# A nanobody on the face of a four-helix bundle

The surface this nanobody covers lies along the helices of a bacterial four-helix bundle protein. It is rich in aspartate and glutamate, with histidine, glutamine and cysteine set among them.

The target sequence is: MKFKFEKLIIWQKAMDFGEHIHQLVLKFPNYEMFGLSSQSRRAADSIALNLAEGSIDQSNPEQKRFVAYSIRSLAEVITCLHKSKRRNYITEDEFECIYEEAFNLMNMMVSFKRSIK

The starting nanobody is: EVQLVESGGGLVQPGRSLTLSCAASGFPVQFYRIGWYRQAPGKQRELVAAIYNDNTIYADSVKGRFTISRDNAKNSIYLQMNSLRPEDTALYYCARTYKRNGELKVSVWGQGTQVTVSS

The two are predicted to dock like this:
Amino acid sequence: MKFKFEKLIIWQKAMDFGEHIHQLVLKFPNYEMFGLSSQSRRAADSIALNLAEGSIDQSNPEQKRFVAYSIRSLAEVITCLHKSKRRNYITEDEFECIYEEAFNLMNMMVSFKRSIK
Amino acid sequence: EVQLVESGGGLVQPGRSLTLSCAASGFPVQFYRIGWYRQAPGKQRELVAAIYNDNTIYADSVKGRFTISRDNAKNSIYLQMNSLRPEDTALYYCARTYKRNGELKVSVWGQGTQVTVSS
């Protein structure tokens, strides 16, 4: 038995994305624990959380709003990734891989939002 | 420390099968593009197969005979090689790759495992 949002591909991909961010930030210096590490995790986790909240007993306009929140959280993660690269916390290949994952997730969420109604 | 370790190579007769394994450490394989490359004597390294987001690609020379797969729990990538031919004889490498400007680049190579297909 599963909640409706657990069946959403975008929610599953957002959960994977959040885990990928978590793995990357584990390598950040301890002085980032409450800075860039925390900001990255919070923004990344918000993507799946908002998708789930928008799927549970919400009107279509409200679901669209929550998907928009997820899209904005992804933009925050992209900014954190650029900062991480500039600070040399992640390598070029790590950046390019998670950036591609983020871009694909963005496209999926935009498409999903358009399909509502 | 990021590391890839290949195993499973050996000497086999034409028409037989082998499974190559690539154990990864220092990163979770499910989030990266991982490929198998091979280098035959006197030739350049060539891509054999790659996997990313459950999408797979294969070199034309191995399509229908080779299968790449991923086991996230074991953090490992496999290459099932069926109907082996003498032309498949090569040193096989596991590699972590990424795309930049449309080009596929290798960031991490394994040490390789030898596959020899001979009577």

Residues are numbered sequentially along each chain, without an antibody numbering scheme. All structures here are predicted, and every verdict on binding is computed from their interfaces rather than measured.

One stretch of the target site carries D16, E19, H20 and Q23, and the other runs from E92 to E101. The nanobody's first binding loop, CDR1, spans both, while CDR3 lies against the second. Each step makes one or more substitutions in the template, meaning the best design so far.

## CDR3 beside target E92, D93 and E96

Binder Y98 rests against target D93 and E96, so what happens with Y98P? Predicted affinity falls sharply, and the starting design remains the template. The variant has no reliable modelled placement on the target. Proline both removes the aromatic ring and constrains the backbone, and either could be responsible.

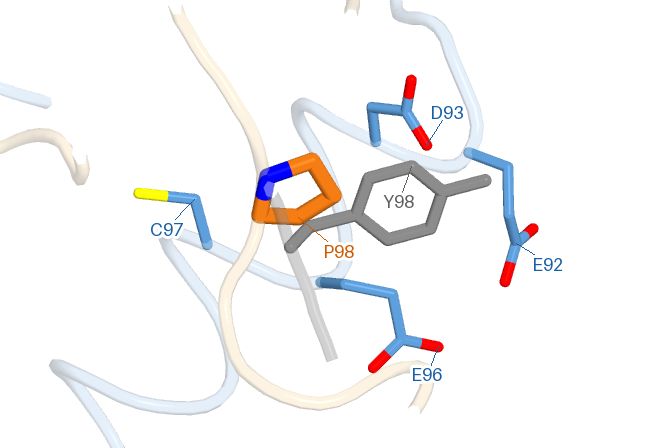
Y98P is shown with the binder's old side chain in gray, its new one in orange, and target E92, D93, E96 and C97 in blue. These views use one predicted model apiece and draw its polar contacts as dashes; the discussion ignores those that don't recur across predictions.

Binder R100 lies against target E92 and forms a salt bridge with it. Does R100K, which keeps the positive charge, make a difference? Computed binding goes up, and K100 enters the template. The lysine touches and pairs with both E92 and E96 of the target, although it also comes near the like charge of target K85. Its flexible chain may let the charged tip settle between the glutamates.

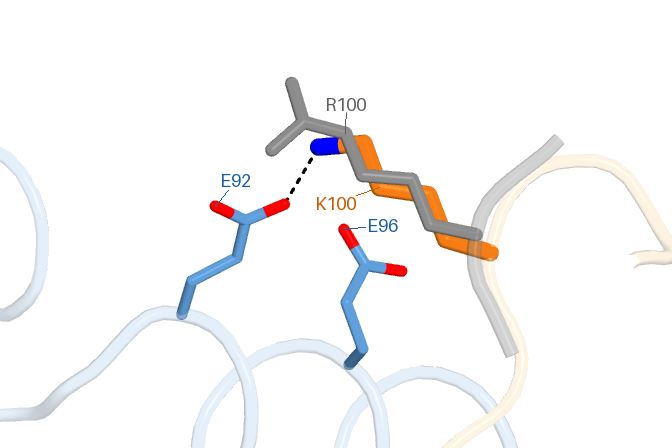
Binder substitution R100K is shown beside target E92 and E96.

What does Y98F do, taking the hydroxyl off the ring that meets target D93 and E96? Predicted affinity is essentially unchanged, so the template keeps tyrosine. Phenylalanine covers the same residues, while binder K100 no longer rests on target E96 or sits near target K85. The hydroxyl appears to contribute little.

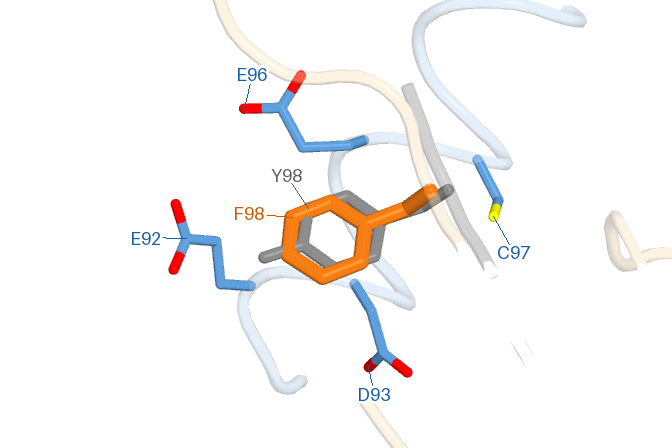
Y98F is shown with target E92, D93, E96 and C97.

## CDR1 along target D16 to Q23

In the template, binder Q30 has no lasting contact with the target, and its neighbour F31 leans on target E19 and H20. How does Q30R+F31W fare? Predicted affinity rises greatly, and both substitutions are carried forward.

R30 lies against target D16 in a salt bridge. W31 hydrogen-bonds to that same aspartate and spreads across target D16, E19, H20 and Q23. Elsewhere, binder Y52 gains a hydrogen bond to the backbone of target E101, and binder Y98 reaches target E92. Arginine brings a complementary charge and tryptophan a broader ring with an NH donor, but this step alone cannot divide the credit.

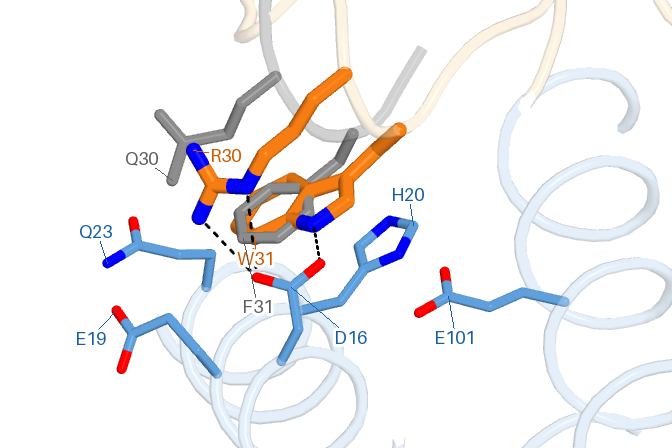
Q30R+F31W is shown with target D16, E19, H20, Q23 and E101.

Binder W31 now spans target D16 to Q23, while binder T97, in CDR3, only grazes target C97. What follows from W31Y+T97I? The pair is predicted to impair binding and is set aside. Tyrosine retains only the contact with target H20, and isoleucine is as marginal at the interface as threonine. The smaller ring at 31 is the likelier cause, though an effect of T97I cannot be excluded.

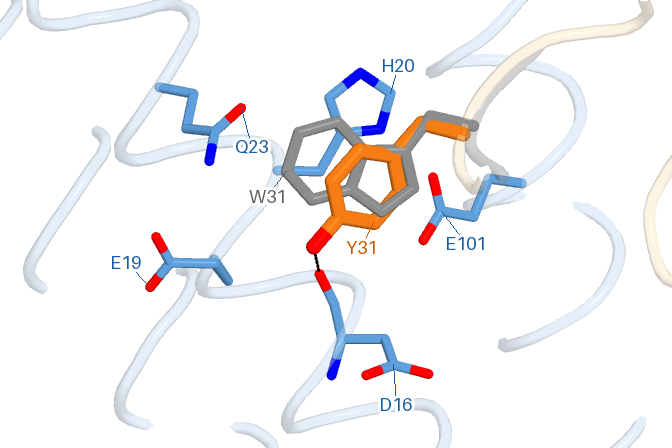
W31Y is shown with target D16, E19, H20, Q23 and E101.

## CDR2 and CDR3 along target E92 to E101

Binder S107, in CDR3, touches target D93 and hydrogen-bonds to it. What happens when S107G removes the side chain? Computed binding holds about level, and serine stays in the template. Glycine just brushes D93, and the bond from binder Y52 to the backbone of target E101 also disappears. These hydrogen bonds seem to be worth little, perhaps because water can replace them.

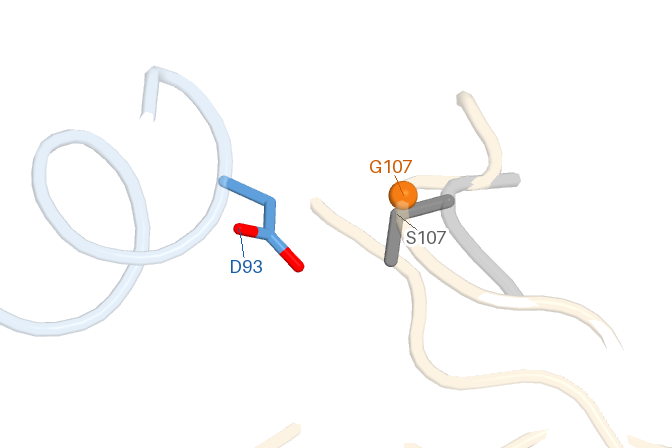
S107G is shown next to target D93.

In CDR2, binder Y52 sits against target E100 and bonds to the backbone of target E101. What would you expect from Y52R? Predicted affinity increases, and this variant becomes the template. Arginine lies along target C97 and E100, donating a hydrogen bond to the backbone of the former and making a salt bridge with the latter. A long, positive side chain probably suits this acidic spot because it adds charge pairing while preserving close contact.

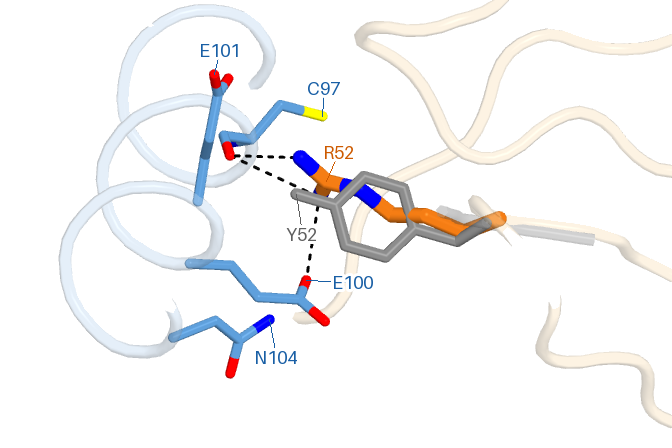
Y52R is shown with target C97, E100, E101 and N104.

Binder Y98 now covers target E92, D93 and E96, so how does a different ring, Y98H, compare? Computed binding goes down, and tyrosine is retained. Histidine still meets D93 and E96 but loses E92. Phenylalanine is tolerated in an earlier template without touching E92, so the smaller, more polar ring may matter more than that particular contact.

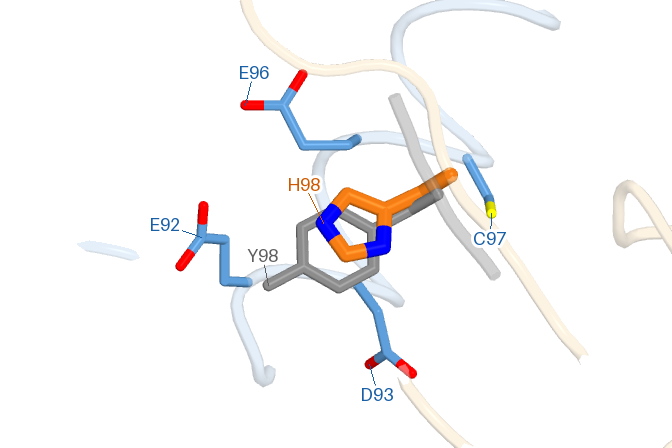
Y98H is shown against target E92, D93, E96 and C97.

And what if Y98N puts an amide where the ring meets those same acidic residues? Predicted affinity decreases steeply, leaving the template as it is. The modelled complex is too uncertain for its contacts to be read. A plausible inference is that a short polar group cannot supply the broad surface of tyrosine or phenylalanine.

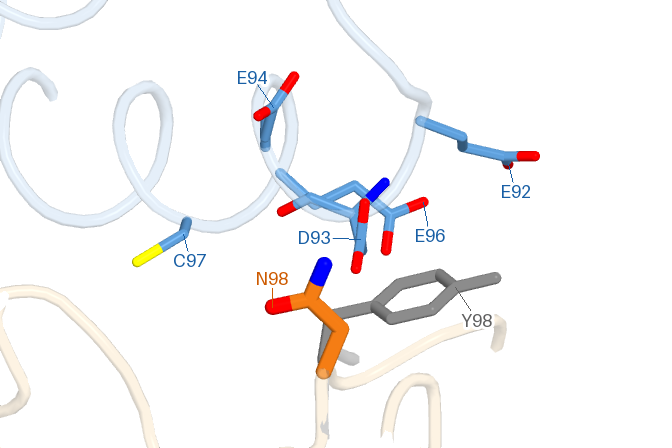
Y98N is shown with target E92, D93, E94, E96 and C97.

## The ring at binder position 31

Binder W31 bonds to target D16 and also covers target E19, H20 and Q23. What comes of W31H, which offers another nitrogen-containing ring? It is expected to reduce affinity greatly and is not kept. Histidine touches D16 and H20, without the hydrogen bond or the reach to E19 and Q23. Binder R30 also stops resting against D16, and a new salt bridge from binder R52 to target E101 does not make up the difference. A ring nitrogen evidently is not enough without tryptophan's size and geometry.

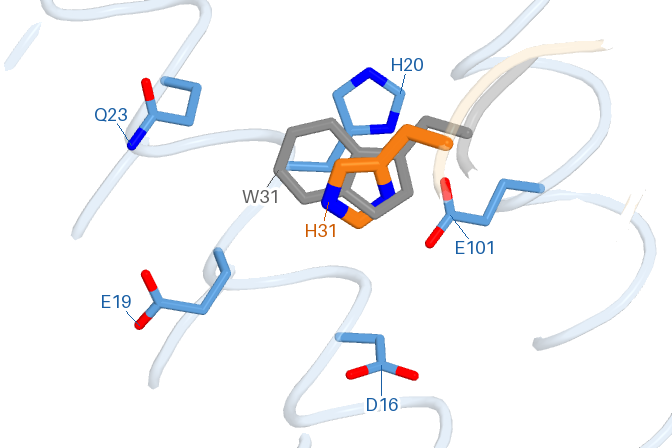
W31H is shown among target D16, E19, H20, Q23 and E101.

## The arginines at binder positions 52 and 96

Binder R52 engages the backbone of target C97 and the charge of target E100. Where does R52T take the design? Computed binding goes far down, so arginine stays. Threonine makes no consistent contact with the target, and binder R30 again loses its close fit against target D16. The three residues tried at 52 suggest that both reach and charge count: threonine falls short, tyrosine reaches, and arginine reaches with a complementary charge.

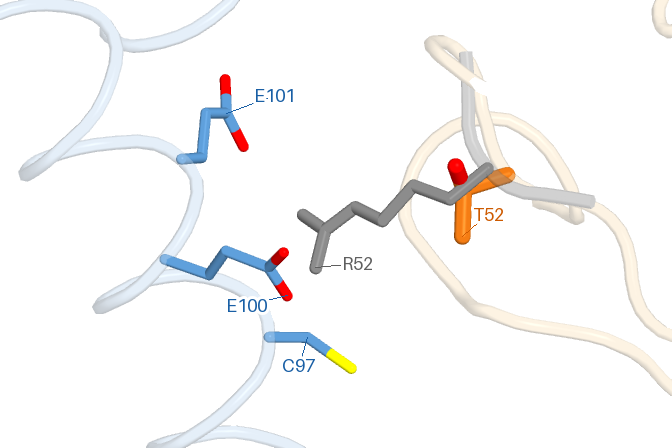
R52T is shown with target C97, E100 and E101.

Binder R96, in CDR3, forms a salt bridge with target D93. What is the effect of R96Y? It is predicted to impair binding severely, and the template keeps R96. No dependable arrangement of the complex emerges, so there are no new contacts to interpret. Losing the charge pair is a reasonable explanation, although a bulky ring at the base of the loop might also disturb its shape.

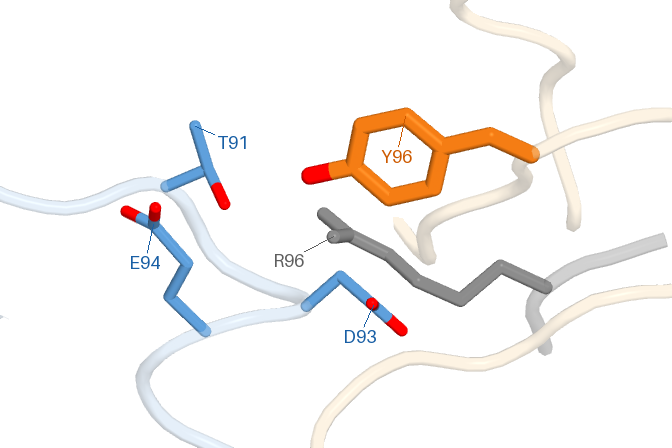
R96Y is shown near target T91, D93 and E94.

## CDR1 across both stretches of the site

Binder R30 pairs with target D16, and binder Y32 rests on target C97. How does R30H+Y32V turn out? Predicted affinity falls, and neither substitution is adopted. Histidine makes a hydrogen bond to D16 in place of the salt bridge, valine still touches C97, and binder W31 no longer lies closely against D16. Weaker attraction to the aspartate could contribute, as could the smaller side chain at 32.

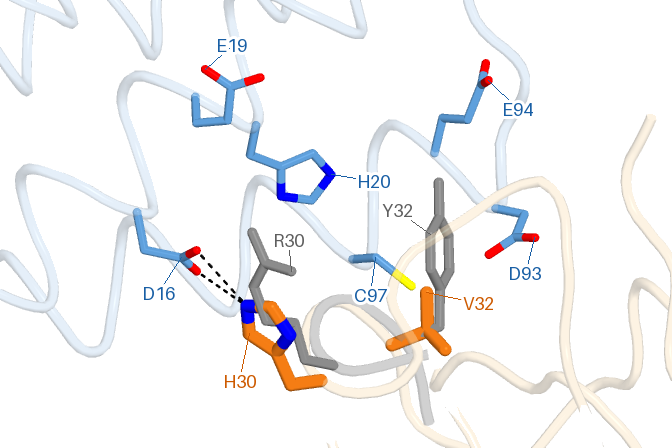
R30H+Y32V is shown with target D16, E19, H20, D93, E94 and C97.

With R30 in place, what does W31F do in exchanging the ring that spans target D16 to Q23 for the original one? Predicted affinity decreases by a wide margin, and tryptophan remains. Phenylalanine meets only target E19 and H20, and binder R30 loses its snug contact with target D16. This step isolates position 31 and supports a large role for tryptophan in the gain from Q30R+F31W, probably through its wider surface and its hydrogen bond.

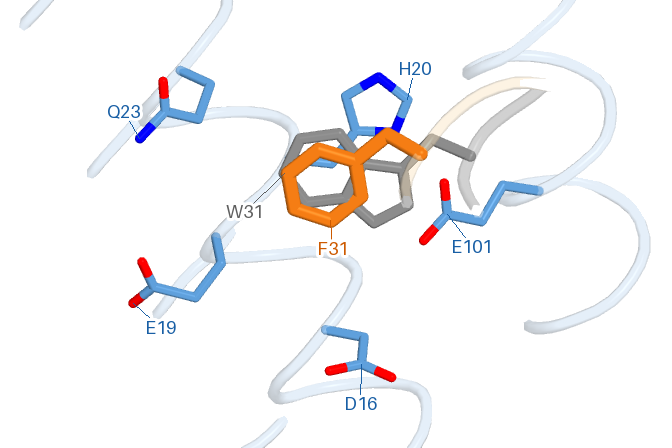
W31F is shown with target D16, E19, H20, Q23 and E101.

What about Y32V alone, at the binder tyrosine that rests on target C97? This is expected to reduce affinity, so Y32 is retained. Valine touches C97 too, and the contacts do not explain the loss. Because Y32V is costly by itself, the result for R30H+Y32V cannot be pinned on R30H.

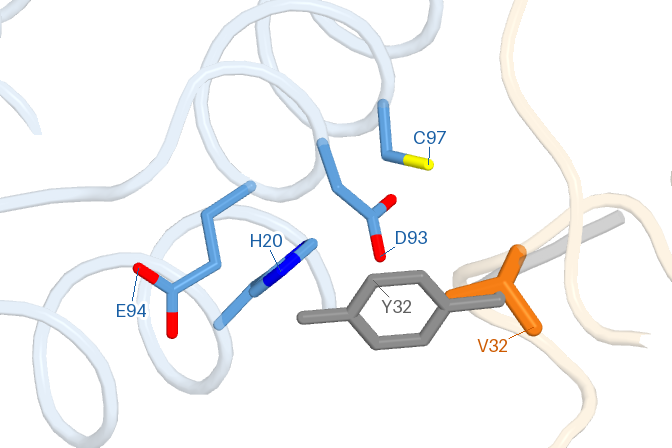
Y32V is shown with target H20, D93, E94 and C97.

## The ring at binder position 98

Binder Y98 lies on target E92, D93 and E96, all of them acidic. What happens when Y98R places a positive charge there? Computed binding goes down sharply, and the template keeps its tyrosine. The prediction cannot place this variant on the target with any certainty. Taken with the other substitutions at 98, the result suggests that this position needs a flat six-membered aromatic ring more than an opposite charge.

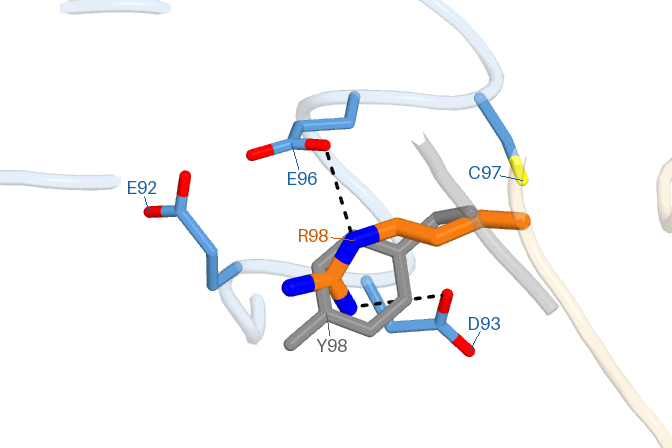
Y98R is shown with target E92, D93, E96 and C97.

## The whole interface

The best design of the series carries Q30R+F31W+Y52R+R100K. Its predicted affinity is far above that of the start, and its interface is modelled with moderate confidence.

Its sequence is: EVQLVESGGGLVQPGRSLTLSCAASGFPVRWYRIGWYRQAPGKQRELVAAIRNDNTIYADSVKGRFTISRDNAKNSIYLQMNSLRPEDTALYYCARTYKKNGELKVSVWGQGTQVTVSS

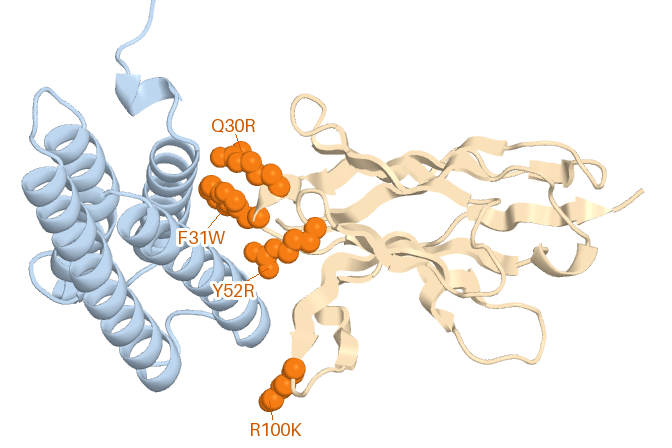
The whole final complex is shown with the target in pale blue, the binder in pale orange, and the side chains that differ from the start as orange spheres.

So what does this target want from a binder? The predictions favor large aromatic rings laid against its helices, with positive side chains reaching its carboxylates. On the binder, position 31 does best with tryptophan, which covers target D16, E19, H20 and Q23. Position 98 takes tyrosine or phenylalanine against target D93 and E96, and position 32 prefers tyrosine to valine over target C97.

For charge, the predictions favor binder R52 against target E100, binder R96 against target D93, and lysine over arginine at binder position 100, where the final model retains the pairing with target E92 but not E96. Binder R30 pairs with target D16 and binder R33 with target E100, though neither is tested alone. The side chain of binder S107 appears dispensable.

The changes to avoid, by these predictions, are a smaller ring at binder position 31, a short neutral side chain at 52, tyrosine in place of the arginine at 96, and proline, asparagine, histidine or arginine at 98. Even on so acidic a surface, a positive charge is expected to enhance affinity only where the side chain also fits.